User: The target is Parkin coregulated gene protein isoform X7.

Target sequence: MFQDGRRLRTEGFTVKATMKNSVVEIEKLDYHHYLPLFFDGLCETVHPYEFFARQGVHDMLEHGGSKIQPVIPQLIIPIKNALNTRNRQVICTTLKVLQHLVMSGDMVGEALVPYYRQILPILNIFKNMNINSGDGIDYSQQKRENIGDLIQETLEVFERYGGEDAFINIKYMVPTYESCMIN

Starting binder: ESFKELLLALLAKLANEPKFKAILKAFLRLLPKFSKNFKERFKKFLDAVEEFADDDAKEIIERLRDSVDDFDDEEADEAKEILDEVIDELD

Folding the sequences together gives this model.
Amino acid sequence: MFQDGRRLRTEGFTVKATMKNSVVEIEKLDYHHYLPLFFDGLCETVHPYEFFARQGVHDMLEHGGSKIQPVIPQLIIPIKNALNTRNRQVICTTLKVLQHLVMSGDMVGEALVPYYRQILPILNIFKNMNINSGDGIDYSQQKRENIGDLIQETLEVFERYGGEDAFINIKYMVPTYESCMIN
Amino acid sequence: ESFKELLLALLAKLANEPKFKAILKAFLRLLPKFSKNFKERFKKFLDAVEEFADDDAKEIIERLRDSVDDFDDEEADEAKEILDEVIDELD
Repeated sequence: MFQDGRRLRTEGFTVKATMKNSVVEIEKLDYHHYLPLFFDGLCETVHPYEFFARQGVHDMLEHGGSKIQPVIPQLIIPIKNALNTRNRQVICTTLKVLQHLVMSGDMVGEALVPYYRQILPILNIFKNMNINSGDGIDYSQQKRENIGDLIQETLEVFERYGGEDAFINIKYMVPTYESCMIN
Repeated sequence: ESFKELLLALLAKLANEPKFKAILKAFLRLLPKFSKNFKERFKKFLDAVEEFADDDAKEIIERLRDSVDDFDDEEADEAKEILDEVIDELD
């Protein structure tokens, strides 16, 4: 009866409140509201709020399925803002998020292609950082990660998941991009 | 002190700025939603907050961690409901 007693103690009162609040919130979880909110937080550098934003994005992308693709237009400005910070940590985080984004569901990578012109040009500034990086400053566990290598990796993922028009649109925006995806 | 009281105390310390409050509330709304692993995810939240906590907050975190470690499945489900209630109280 211990478990039954605890269930009765909570079930009679808590279950009603839970059913109203939890079911309503689950059924009303609005990807159009929450996903852009977390993406807005990608430019955040203050602990632990930068962790909350990053983790929230990854959690929603991991579980969003078909809910993600329709939100893409609302994510473009947050992505631009994060990349335009010119902060290496923020840019690296944003690039990893973009890789997850295009892999998160069918047609998500293709849905992003029309927006390459808004998000990719800034990457030209940083693409050659492998060669000329003298900063060495990195606030992540991946201090050794090179932003130029990450950009190349991200563009390869964009090409892989962006469909037949991805390469030409990437190349137009990032003329130094060389595909490793020759099949 | 109850799980709810400890959680309210901790979140009050975290919710100082309006933009940080919004991110915090959103993250905590998601935390129980995807989790058959609520206990593990909640402890990861506590780990993240602890890195920047003062001594008082660290004690609250330790007590929350100890409490969560003892939860059975029903207590974990109740904790999810308490979390939603506390988030609403943060405004």

All structures and binding effects here are predicted by computation, not measured.

Does the binder mutation F45Y hurt or help binding? F45, in helix 3, rests against target F52.

Model: It is predicted to hurt badly. Y45 still meets target F52, so no lost contact explains it; the added hydroxyl may be unwelcome in a nonpolar spot.

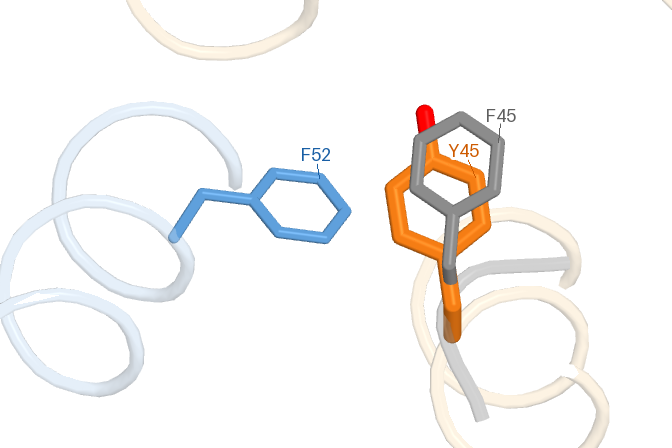
F45Y beside target F52, with the old side chain gray, the new one orange and target residues blue. Here and below, any dashes link polar atoms that lie close in one sampled model; some don't hold up in repeat predictions, and the text doesn't count them.

User: I'm worried L30Y+E74D+E75A might wreck binding. Should I be? L30, in helix 2, nestles against target L29, F38 and M60. In helix 5, E74 touches target R6 and E75 has no stable partner.

Model: Yes, predicted binding falls sharply. The binder shifts, and Y30 hydrogen-bonds to target D59 but leaves L29 and M60. D74 and A75 make no lasting contact. Tyrosine may be too bulky here, though any of the mutations could contribute.

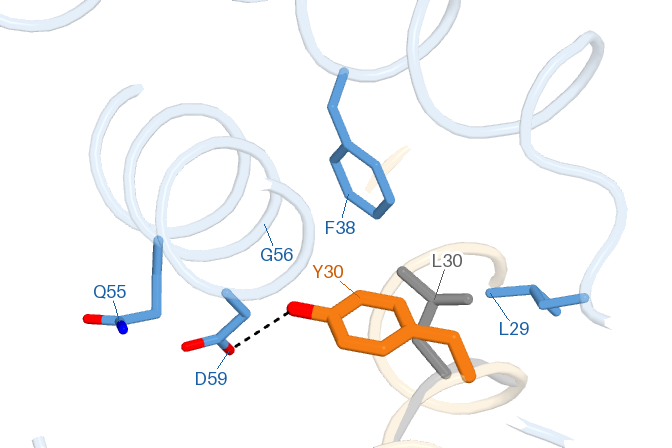
L30Y near target L29, F38 and D59, with the old binder overlaid on the new pose.

User: Is K33G+R41K+A48V a better binder than the starting design? K33, in helix 2, touches target I26 and L29. In helix 3, R41 forms a salt bridge with target D59 and A48 meets target F51.

Model: Yes, it is predicted to be better and becomes the best design so far. The binder repositions, G33 makes a backbone-to-backbone hydrogen bond with target I26, and V48 keeps F51. K41 only grazes D59, and binder K19 loses its salt bridge with target E44. Glycine may let the backbones approach, but no mutation can be credited separately.

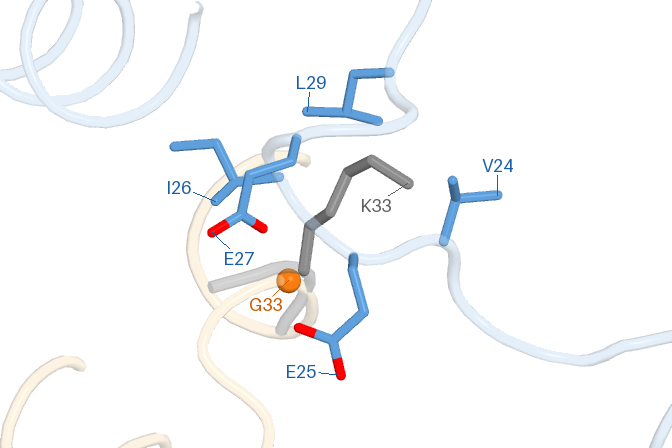
K33G beside target E25, I26 and L29.

User: Is R29Q harmful or helpful to the complex? R29, in helix 2, lies against target Y34.

Model: Very harmful, by prediction. The mutant cannot be placed reliably on the target. Arginine's long, positive side chain may suit the tyrosine ring in a way glutamine cannot.

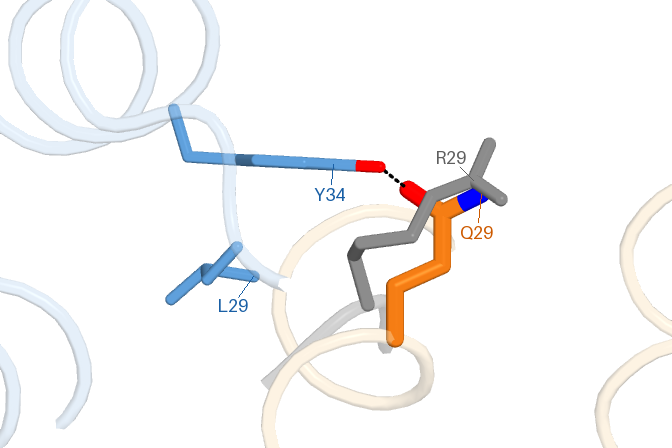
R29Q near target L29 and Y34.

User: Can I order L14F+L30F+V48W without losing binding? L14, in helix 1, hydrogen-bonds through its backbone to target Y49. L30 touches target I26, F38, G56 and M60, and V48 touches F51.

Model: No, expect a large drop. No dependable binding arrangement emerges. The larger rings may crowd the interface, though which matters most is unclear.

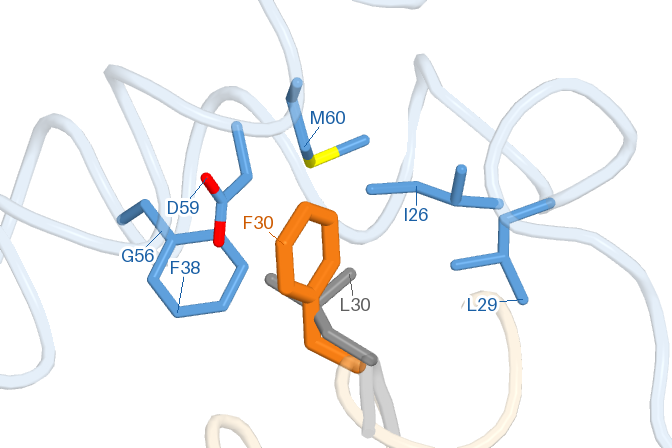
L30F near target I26, F38 and M60, with the mutant overlaid on the earlier pose.

User: Say whether K19R hurts or helps. K19, in helix 2, now only brushes target E44.

Model: It hurts considerably in the prediction. R19 lies against target E44 and forms a salt bridge, which looks favorable, so the contacts don't explain the loss.

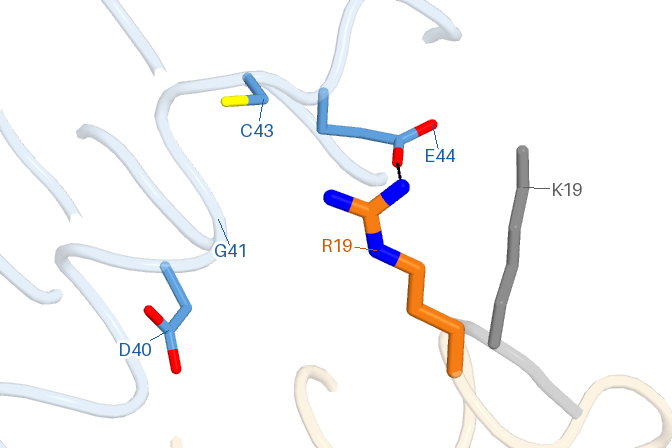
K19R near target D40 and E44.

User: Should I worry about F34T+K41R+E81R? F34, in a loop, contacts target I26, D59 and H63. K41 grazes target D59, and E81, in helix 5, grazes T18 and V23.

Model: Yes, binding is predicted to worsen. Binder R41 and K19 regain salt bridges with target D59 and E44, but T34 and R81 hold no contact. Losing the phenylalanine's broad surface may outweigh those charge pairs, though it isn't tested alone.

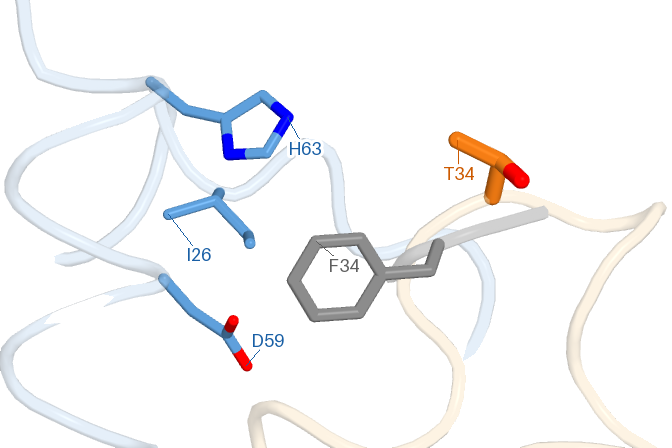
F34T near target I26, D59 and H63.

User: Does K19R+F20Y+P32I beat the best design so far? All are in helix 2. K19 brushes target E44, F20 lies against E44, V46 and Y49, and P32 skims V23.

Model: Yes, it is the better predicted binder, and all three mutations carry forward. R19 forms a salt bridge with target E44, Y20 keeps V46 and Y49, and I32 settles against V23. Replacing proline may steady the helix while adding nonpolar contact. Since K19R alone hurts, the gain apparently needs one or both companions.

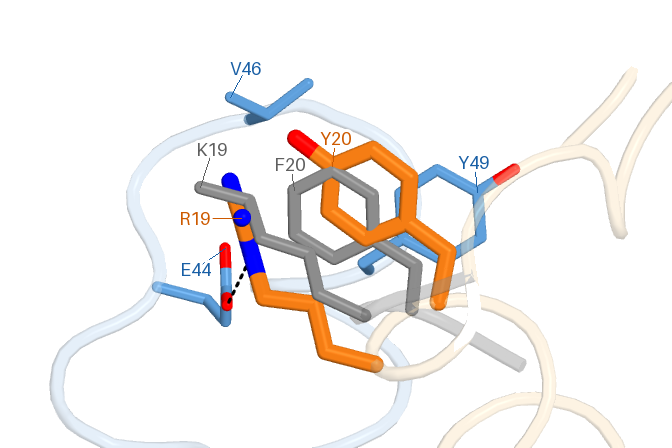
F20Y and K19R beside target E44, V46 and Y49.

User: Is L14Q+L30K+K80H harmful or helpful? L14's backbone bonds to target Y49, L30 touches target I26, F38, G56, D59 and M60, and K80, in helix 5, skims V23.

Model: Strongly harmful, as modelled. The binder moves, Q14 keeps the backbone bond and H80 has no stable partner. K30 gains a salt bridge with target D59 but gives up I26 and M60. This largely nonpolar patch may prefer leucine, although the other mutations could share the blame.

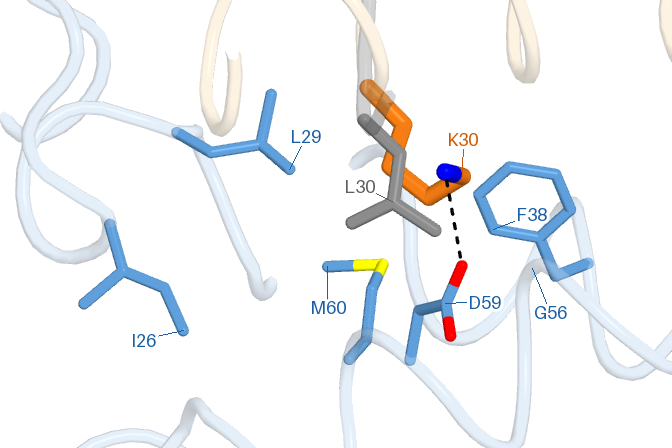
L30K among target I26, F38, D59 and M60.

User: Can I order F27Y without losing binding? F27, in helix 2, sits against target F38, F52 and Q55.

Model: Yes, predicted binding holds steady, though the best design so far keeps F27. Y27 meets the same residues, suggesting there is room for a hydroxyl.

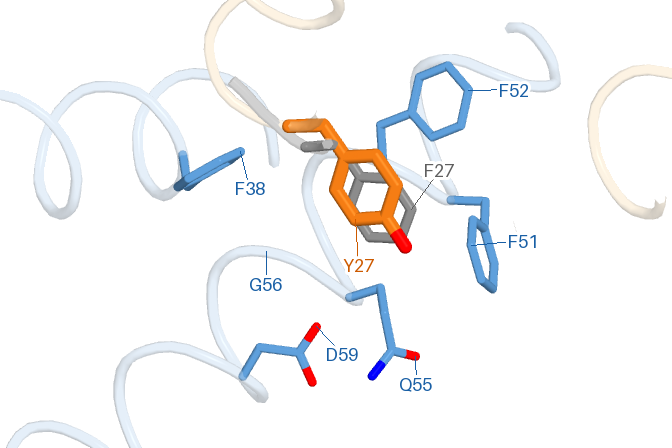
F27Y beside target F38, F52 and Q55.

User: Does F52T hurt or help? The binder's own F52, in helix 3, touches target H47.

Model: It is predicted to help, and this mutant becomes the best design so far. T52 still touches target H47, and binder D77 gains a salt bridge with target K20. A smaller, polar side chain may fit better beside the histidine and let the binder settle.

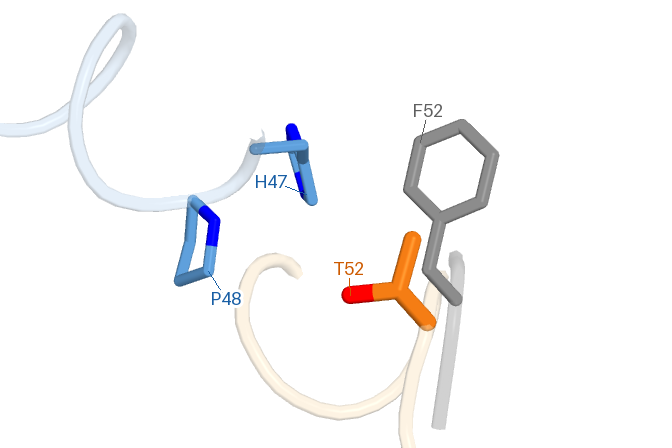
Binder F52T beside target H47 and P48.

User: Might L24W+G33W+V48W wreck binding? L24, in helix 2, touches target F52. G33 bonds to target I26's backbone, while V48 touches target F51 and makes a backbone hydrogen bond to H47.

Model: Yes, the predicted loss is large. W24 and W48 reach more of the target's aromatic residues, but the binder shifts and W33 only grazes target E27 and D30. The backbone bonds to target I26, H47 and Y49 all disappear. Together, the tryptophans probably prevent a close fit.

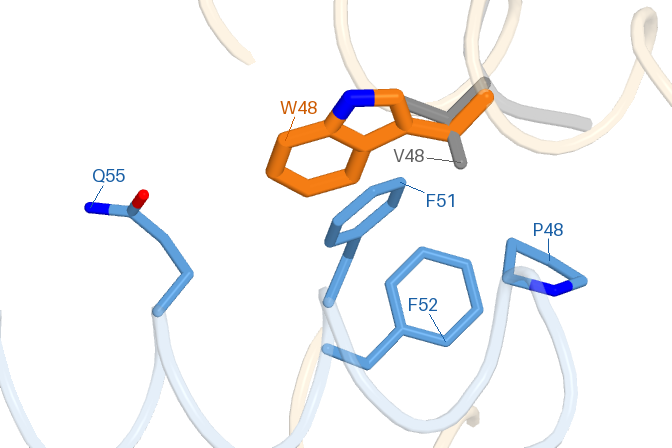
V48W near target F51, F52 and Q55, with the old binder overlaid on the new pose.

User: Is R19N+F45I+E74I better than the best design so far? R19 pairs with target E44, F45 touches target F52, and E74 touches target F13.

Model: No, it is predicted to be poorer. I45 keeps target F52, but N19 and I74 lose their partners. The binder shifts, and its D77 and E78 lose salt bridges with target K20 and K16. The missing charge pairs may contribute, but the mutations' effects can't be separated.

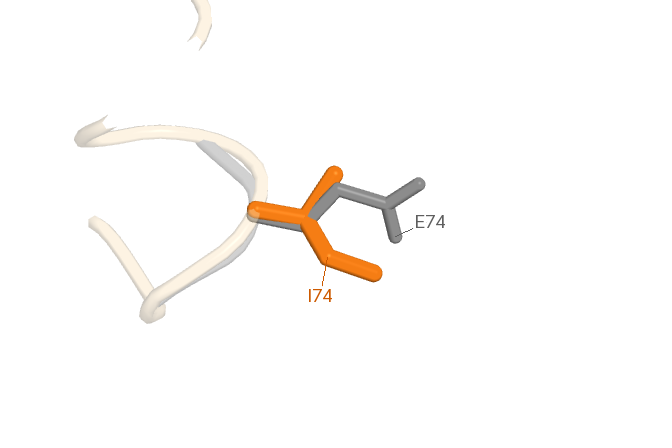
E74I, with the old binder overlaid on the new pose and no target residue close enough to draw.

User: Is F27T harmful or helpful? F27 still contacts target F38, F52 and Q55.

Model: Neither; it is predicted to be roughly neutral and isn't kept. T27 retains only target F52, while binder V48 and V49 also come against that ring, perhaps compensating. Position 27 seems not to need an aromatic side chain.

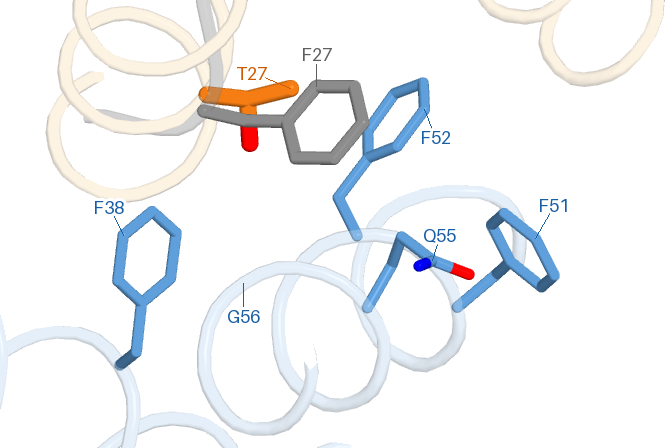
F27T near target F38, F52 and Q55.

User: Can I order A15E without losing binding? A15, in the loop after helix 1, has no lasting target contact.

Model: Yes, binding is expected to stay about level, so the best design so far is unchanged. E15 touches target Y49 and makes a backbone hydrogen bond to it, while binder L14 loses its own. That looks like an even trade.

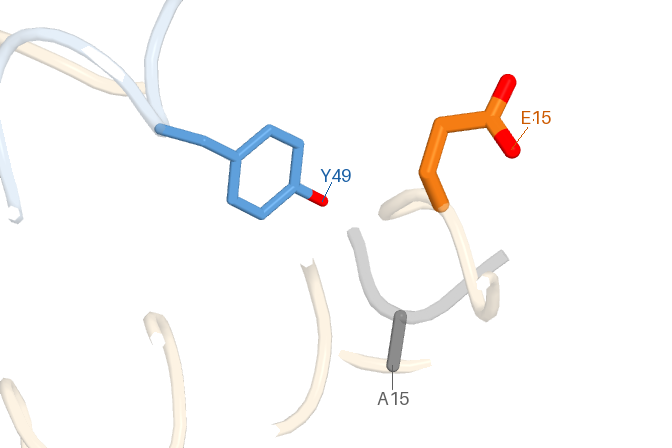
A15E beside target Y49, with the old binder overlaid on the new pose.

User: Which design comes out best, and what does this target want?

Model: The best carries K19R+F20Y+P32I+K33G+R41K+A48V+F52T. It is predicted to bind far better than the start, with a confidently modelled interface.

Final binder: ESFKELLLALLAKLANEPRYKAILKAFLRLLIGFSKNFKEKFKKFLDVVEETADDDAKEIIERLRDSVDDFDDEEADEAKEILDEVIDELD

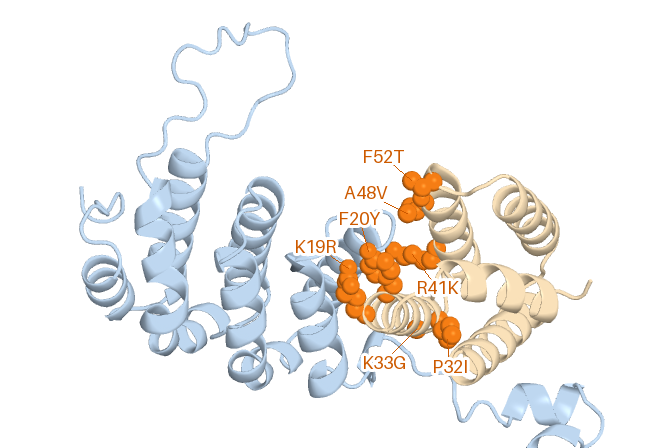
The final complex, with the target pale blue, the binder pale orange and the changed side chains as orange spheres.

The predictions favor close nonpolar packing by binder helices 2 and 3. Binder I23, L24, F27 and F45 gather around target F52, while A26 and L30 meet target F38. The clearest single-position preferences are phenylalanine over tyrosine at 45, arginine over glutamine at 29 against target Y34, and threonine over phenylalanine at 52 beside target H47. Position 27 accepts phenylalanine, tyrosine or threonine, and 15 accepts glutamate.

Evidence from combined mutations favors leucine at 30, isoleucine at 32 against target V23, glycine at 33 by target I26, phenylalanine at 34 near target H63, and valine at 48 against target F51. Binder R19, D77 and E78 pair with target E44, K20 and K16, although R19 is favored only alongside Y20 and I32.

The predictions argue against loading positions 24, 30, 33 and 48 with large rings, and against trading nonpolar contact for a salt bridge. A new charge pair alone is no guarantee of better predicted binding.